The target is ribosomal RNA large subunit methyltransferase H from Cyanobacteriota, and the binder is an 85-residue minibinder.

Target sequence: MQGVKARIIAVGKIKKKWIAAGVNEYLKRLPRMEIQEIKDTGKEKEAEKILAMLKQYDNLIVLSEDGEMFDSIELSQLLNQEMAQDVVFAIGGQDGVSETLKQSARRVLSLSRLTFPHELARLILVEQIYRAQTIINHQSYHR

Starting design: SPSSPGFRLSGLQQAQLLYFGSKHKERLGRSGSPIAQEIKRVAEEAIANRKDDEKLNRLLRRVLRLLARSSDPEFREMAERIRRQ

This is the structural model for those sequences.
Amino acid sequence: MQGVKARIIAVGKIKKKWIAAGVNEYLKRLPRMEIQEIKDTGKEKEAEKILAMLKQYDNLIVLSEDGEMFDSIELSQLLNQEMAQDVVFAIGGQDGVSETLKQSARRVLSLSRLTFPHELARLILVEQIYRAQTIINHQSYHR
Amino acid sequence: SPSSPGFRLSGLQQAQLLYFGSKHKERLGRSGSPIAQEIKRVAEEAIANRKDDEKLNRLLRRVLRLLARSSDPEFREMAERIRRQ
Repeated sequence: MQGVKARIIAVGKIKKKWIAAGVNEYLKRLPRMEIQEIKDTGKEKEAEKILAMLKQYDNLIVLSEDGEMFDSIELSQLLNQEMAQDVVFAIGGQDGVSETLKQSARRVLSLSRLTFPHELARLILVEQIYRAQTIINHQSYHR
Repeated sequence: SPSSPGFRLSGLQQAQLLYFGSKHKERLGRSGSPIAQEIKRVAEEAIANRKDDEKLNRLLRRVLRLLARSSDPEFREMAERIRRQ
């Protein structure tokens, strides 16, 4: 099976070097993943920018604390290439995402009932996408 | 064609129609137009049913058709742009 294909559109830069290094280490194992950073310009302008970056067959998934919980198996099913659709994850900045962006998405998902800084949430998402790839490929990383 | 039976909206078209419904909710609610009120109702139902692929597609196709019939030229132009994608 090929690696999972998806894009992350994230608001803001990663300032903590150890988080950036962690993201890069997982991205080395995710050759079909892309991360696109956009400027922190306020929730409504960010929503407009994110929508303008979608391609014809992209399916938008917004990450937000008030989203639906999911587990690693469910994420692997969402990312399974047999679905034939391209997945785009949107991660807001420090102030989160606008309600308008959430209502534009096919799914609004939450990484945890816990609250994370937006930089750490990006690392967690990339790690979870890698974990989903290992589940799809029947590799031993996921226990 | 958007009017054909079985037509599937792309993910981009779906996001654009959902965005329209959310962005213009108050404007649609204040309109005296029966078409604008129906657009608002159908768009809200689409948002509430976005996990159901078939129902979402049917509801958003209806939003698109209603936009095309609106007396508001901005809404008609939006419908035309979405149909061409």

Every structure and every effect on binding described here comes from computation, not from a laboratory test.

Incorporating S10→Q + A15→N + Y19→F is predicted not to alter affinity. S10, in the loop before helix 1, uses its side chain to hydrogen-bond the backbone of the target's Q56; Q10 also bonds to Q56 and still packs on Q56 and Y57. In helix 1, A15 makes only marginal contact, whereas N15 packs on the target's L54 and hydrogen-bonds the backbone of S104. F19 keeps Y19's packing on L51 and T100 and adds A47, E48 and S104. One bond from the binder's R50 to the backbone of K102 disappears, which may offset some of the gains. The mutant is not carried forward.

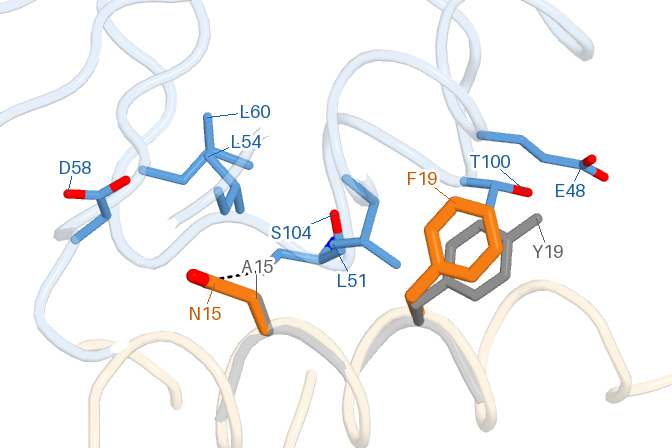
Close-up of Y19→F and A15→N, old side chains gray, new ones orange and the target's residues blue, including L51, L54, T100 and S104. Each close-up shows one of several predicted models, with close polar atoms joined by dashes; a bond that most other predictions lack is treated as absent in the text.

Owing to L12→F + K51→R, the complex is predicted to weaken. L12, near the start of helix 1, packs on the target's L54, K55 and Q56; F12 packs on L54 alone, though its backbone still pairs with that of Q56. In the loop before helix 3, R51 keeps K51's salt bridge with the target's E68 and its packing on R107, a residue of like charge. The bulkier ring may fit less well at position 12, but two substitutions changed at once. The best design so far stays as it was.

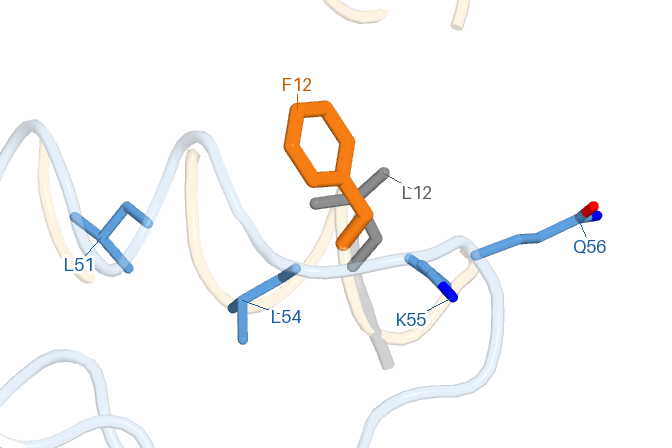
Close-up of L12→F with the target's L51, L54, K55 and Q56.

It would seem that K51→R, now on its own, leaves predicted affinity for the target higher. The contacts hardly show why: the salt bridge with the target's E68 and the packing on R107 persist, while the packing on E68 goes. Since this substitution helps alone, the loss in the previous mutant probably traces to L12→F. R51 is carried forward, and this mutant becomes the best design so far.

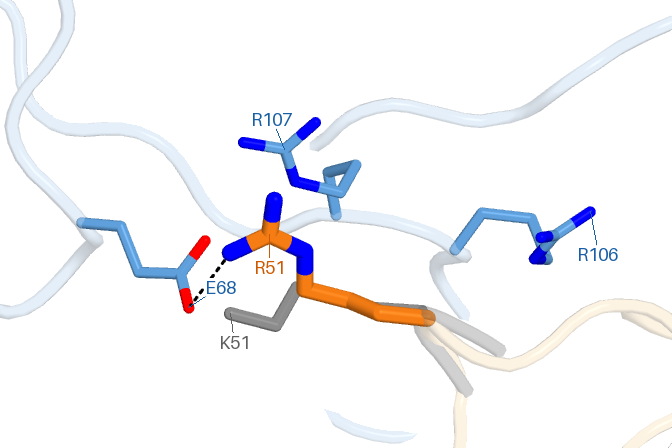
Close-up of K51→R with the target's E68, R106 and R107.

Incorporating S10→D + Y19→M + L56→E is predicted to reduce affinity greatly. Before the change, S10 bonds to the backbone of the target's Q56, Y19 packs on L51 and T100, and L56 in helix 3 packs on R106. The mutant has no reliably predicted placement on the target, so there are no new contacts to compare. Losing an aromatic ring and a greasy side chain together may contribute, but the three effects cannot be separated. None is kept.

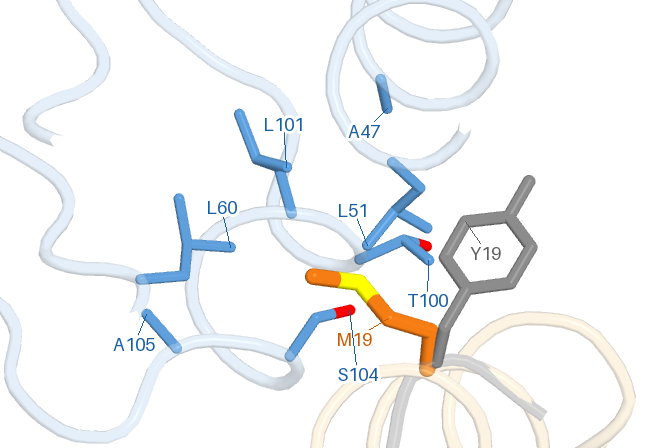
Close-up of Y19→M, laid onto the earlier design's pose, with the target's A47, L51, T100, L101 and S104.

Owing to L12→I, the complex is predicted to weaken greatly. Yet I12 keeps all of L12's listed contacts: packing on the target's L54, K55 and Q56, and the backbone pairing with Q56. Nearby, S10 stops packing on Y57, while R51 regains packing on E68. The two side chains are equal in size and similarly greasy, so the contacts do not explain so large a drop. L12 stays.

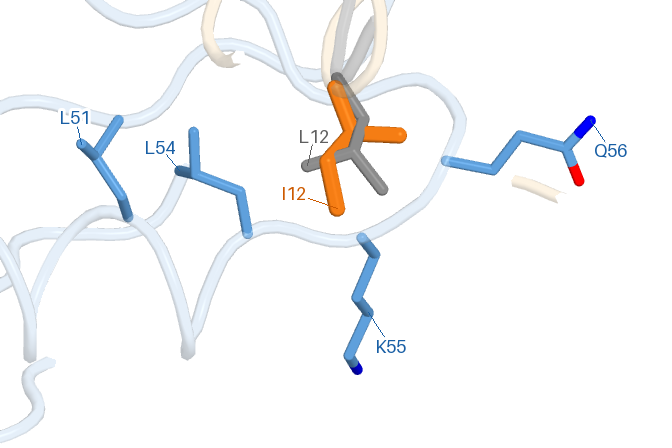
Close-up of L12→I with the target's L51, L54, K55 and Q56.

It would seem that S22→A + K23→R + R27→S leaves predicted affinity for the target much lower. All three sit in helix 1. A22 still packs on the target's T100 and Q103 but cannot make S22's hydrogen bond to Q103. R23 keeps K23's salt bridge with E48 and adds one with E44. Position 27 has no steady contact before or after. The lost hydrogen bond is the one visible cost, and whether it accounts for the result is uncertain. The mutant is set aside.

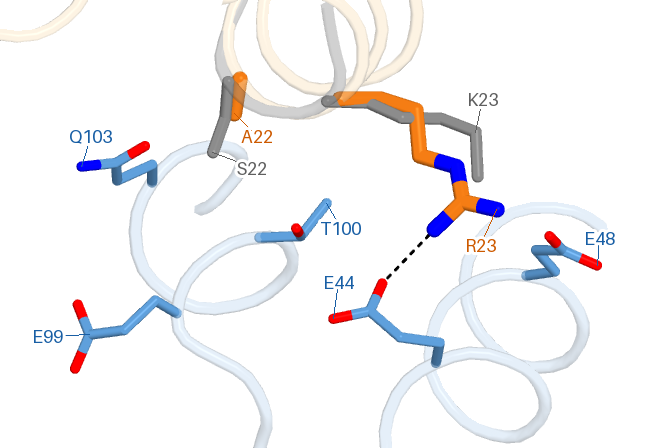
Close-up of S22→A and K23→R with the target's E44, E48, T100 and Q103.

Incorporating L12→Q + L18→D is predicted to reduce affinity greatly. L12 packs on the target's L54, K55 and Q56, and L18, further along helix 1, packs on S104. With a polar and a charged side chain in their places, the prediction no longer settles on a dependable placement. Removing two greasy side chains at once may be the cause, but neither substitution can be blamed alone. Both leucines remain.

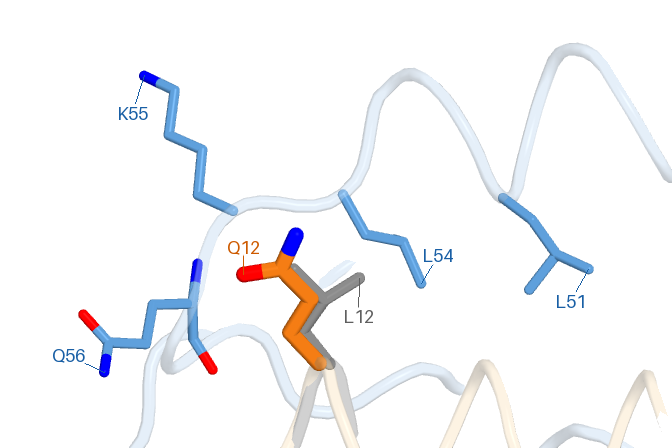
Close-up of L12→Q, laid onto the earlier design's pose, with the target's L51, L54, K55 and Q56.

Owing to A15→Q + D53→G, the complex is predicted to weaken greatly. Q15 reaches further than A15, packing on the target's L60 and bonding to the backbone of D58 and L60. In helix 3, G53 has no side chain with which to keep D53's salt bridge to R106. S10 also loses its bond to the backbone of Q56 and its packing on Y57, and R50 loses one to the backbone of K102. Loss of the negative charge facing R106 is a plausible contributor. The best design so far is unchanged.

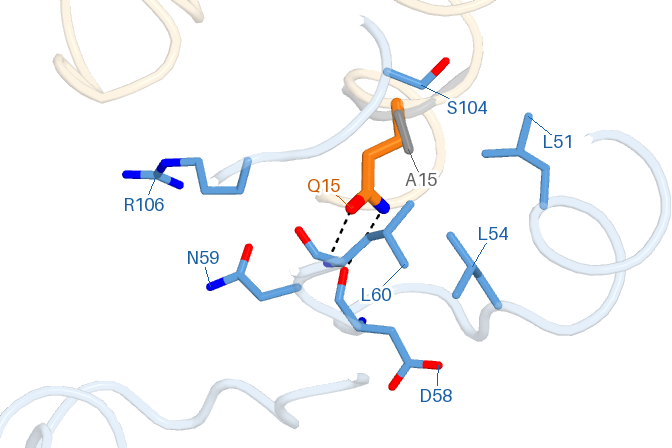
Close-up of A15→Q with the target's L51, L54, D58, L60 and S104.

It would seem that A15→T + L18→M leaves predicted affinity for the target higher. T15 packs on the target's L54 and S104, where A15 had only slight contact, and M18 keeps L18's packing on S104. Y19 now packs on S104 as well. Threonine's larger side chain may explain the added contact at position 15, but the gain belongs to the pair. Both substitutions are carried forward in the new best design so far.

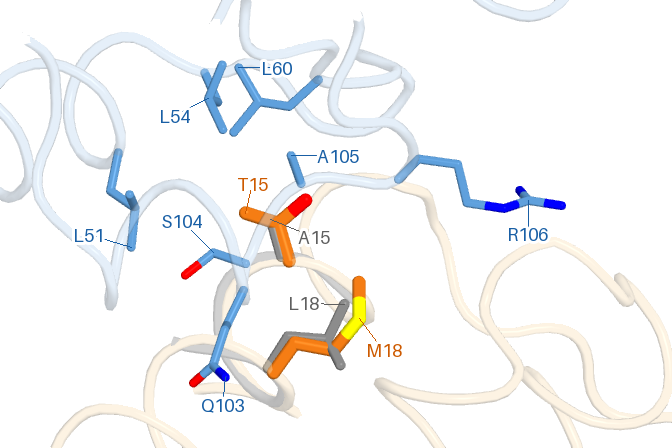
Close-up of A15→T and L18→M with the target's L51, L54, L60, Q103 and S104.

Incorporating Y19→M + D53→Y is predicted to reduce affinity greatly. M19 packs only on the target's L51, giving up Y19's contact with T100 and S104. Y53 still packs on R106 and hydrogen-bonds to it, but cannot replace D53's salt bridge. K23 also loses its salt bridge with E48. The missing aromatic ring and the missing negative charge may both matter; the pair does not show which matters more. Neither is kept.

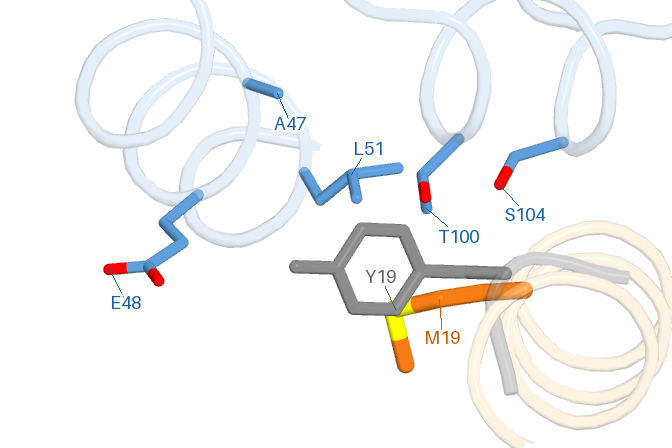
Close-up of Y19→M with the target's A47, E48, L51, T100 and S104.

Owing to S3→D + G11→N + L12→R, the complex is predicted to stay about as strong as before. Position 3, in a loop, has no steady contact either way. At the start of helix 1, G11 only grazes the target's Q56 and D58; N11 packs on Y57 and D58, and its side chain bonds to the backbone of Y57. R12 keeps L12's packing and adds a bond to the backbone of L54, while S10 loses its packing on Y57. Arginine's long side chain may let it stay in contact here despite its charge. The mutant is not carried forward.

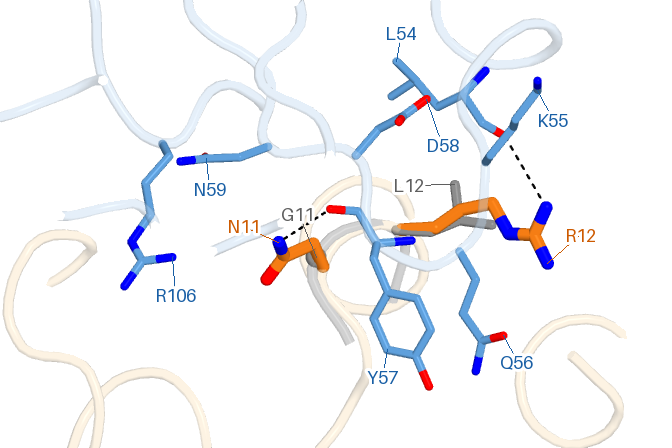
Close-up of L12→R and G11→N with the target's L54, K55, Q56, Y57 and D58.

It would seem that I35→V leaves predicted affinity for the target where it was. Position 35 lies in helix 2 and has no steady contact with the target before or after. One greasy side chain replaces a slightly larger one away from the interface, which fits the flat result. I35 stays.

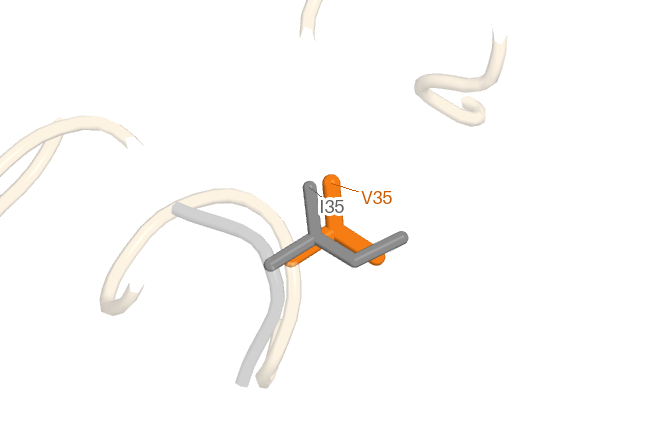
Close-up of I35→V, with no target residue close enough to be drawn.

Incorporating G11→N + A43→G + L67→F is predicted to boost affinity. N11 again packs on the target's Y57 and D58 and bonds to the backbone of Y57. Positions 43 and 67, in helices 2 and 3, touch nothing on the target before or after. Y19 gains packing on A47 and E48 and a hydrogen bond to E48, while S10 and S22 lose their hydrogen bonds to Q56 and Q103. Asparagine's polar side chain offers contacts glycine cannot, but the gain belongs to the trio. All three substitutions enter the new best design so far.

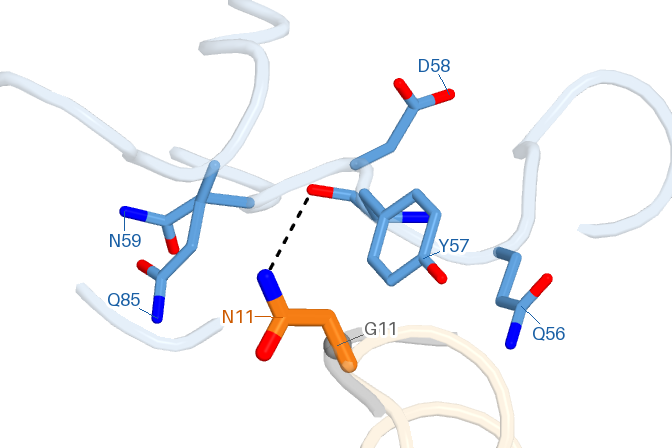
Close-up of G11→N with the target's Q56, Y57, D58, N59 and Q85.

Owing to Y19→H + L56→Q, the complex is predicted to weaken greatly. H19 keeps the hydrogen bond to the target's E48 and packing on L51 and T100, but loses A47, L101 and S104. The binder's Q56 barely meets R106, on which L56 had packed. S22 regains its bond to Q103, while R50 loses one to that residue's backbone. Histidine's smaller, more polar ring may cover this patch less well, though the second substitution clouds the picture. Y19 and L56 stay.

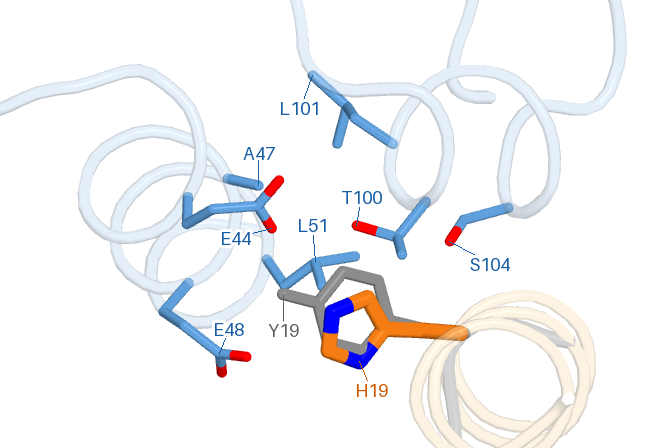
Close-up of Y19→H with the target's A47, E48, L51, T100, L101 and S104.

It would seem that I47→A leaves predicted affinity for the target lower. I47, in helix 2, packs on the target's Q103, and the smaller alanine scarcely reaches it. R50 gains a hydrogen bond to Q103, but Y19 loses its contacts with the target's A47 and E48. The loss of side-chain bulk is the likely reason, and here no other substitution confuses the reading. I47 is retained.

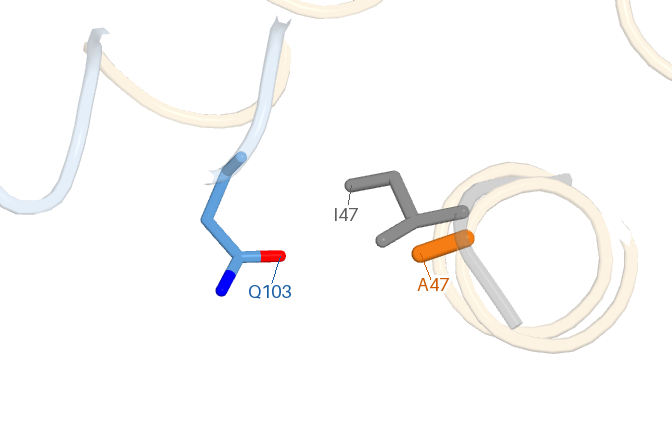
Close-up of I47→A with the target's Q103.

Incorporating L12→R + G29→A is predicted not to alter affinity. R12 bonds to the backbone of the target's L54 and packs on K55 and Q56, but no longer packs on L54. Position 29, late in helix 1, has no steady contact either way, and T15 gains packing on L51. The new polar contact may make up for the lost greasy one. The best design so far stands.

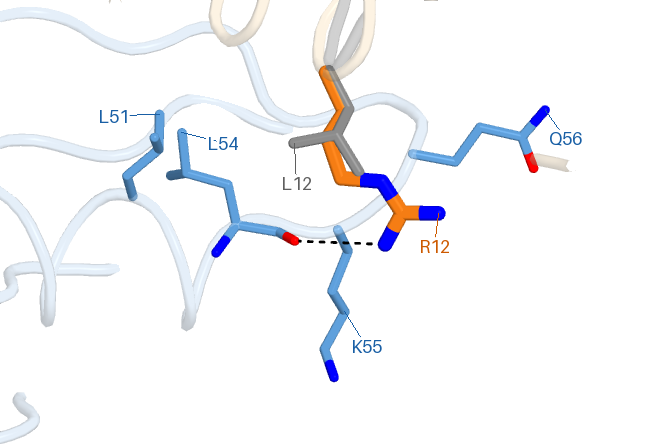
Close-up of L12→R with the target's L51, L54, K55 and Q56.

The overall best is therefore the mutant that brought in N11, G43 and F67, on top of R51, T15 and M18. It is predicted to bind far more strongly than the starting design.

Final design: SPSSPGFRLSNLQQTQLMYFGSKHKERLGRSGSPIAQEIKRVGEEAIANRRDDEKLNRLLRRVLRLFARSSDPEFREMAERIRRQ

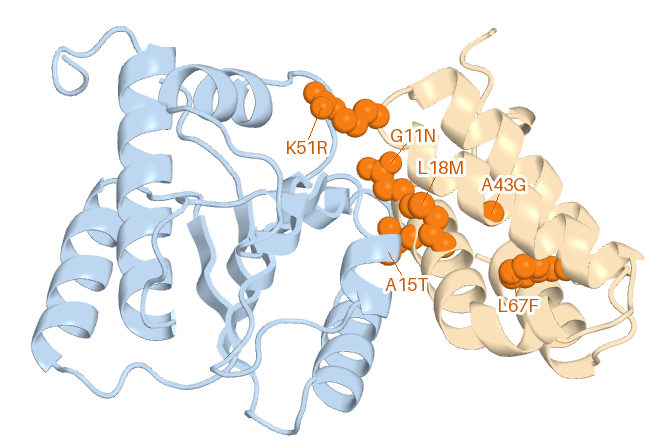
The whole final complex, target pale blue and binder pale orange, with side chains that differ from the start as orange spheres.

The predictions favor a binder whose helix 1 lies against the target's 51–60 and 100–104 stretches, with the loop before helix 3 and that helix's first turns covering R106, R107 and E68. Position 19 wants a broad aromatic side chain: tyrosine serves best, phenylalanine holds level in company, and methionine and histidine appear only in mutants that fall far behind. Position 12 favors leucine. Isoleucine is costly alone, phenylalanine probably so, and glutamine fails alongside another change, yet arginine holds level twice, so a polar end is not ruled out.

Position 47 needs greasy bulk against Q103, and position 51 favors arginine near E68. Position 53 seems to want a negative charge facing R106, and position 56 a greasy side chain on the same residue, though their replacements were always tested in company. Asparagine at 11 and threonine at 15 with methionine at 18 belong to improved mutants, but their separate shares are unknown. What to avoid, on these predictions, is trimming I47, giving up the ring at 19 or removing the acid at 53. Contact lists are only a partial guide, as L12→I shows by keeping its contacts and still falling far behind.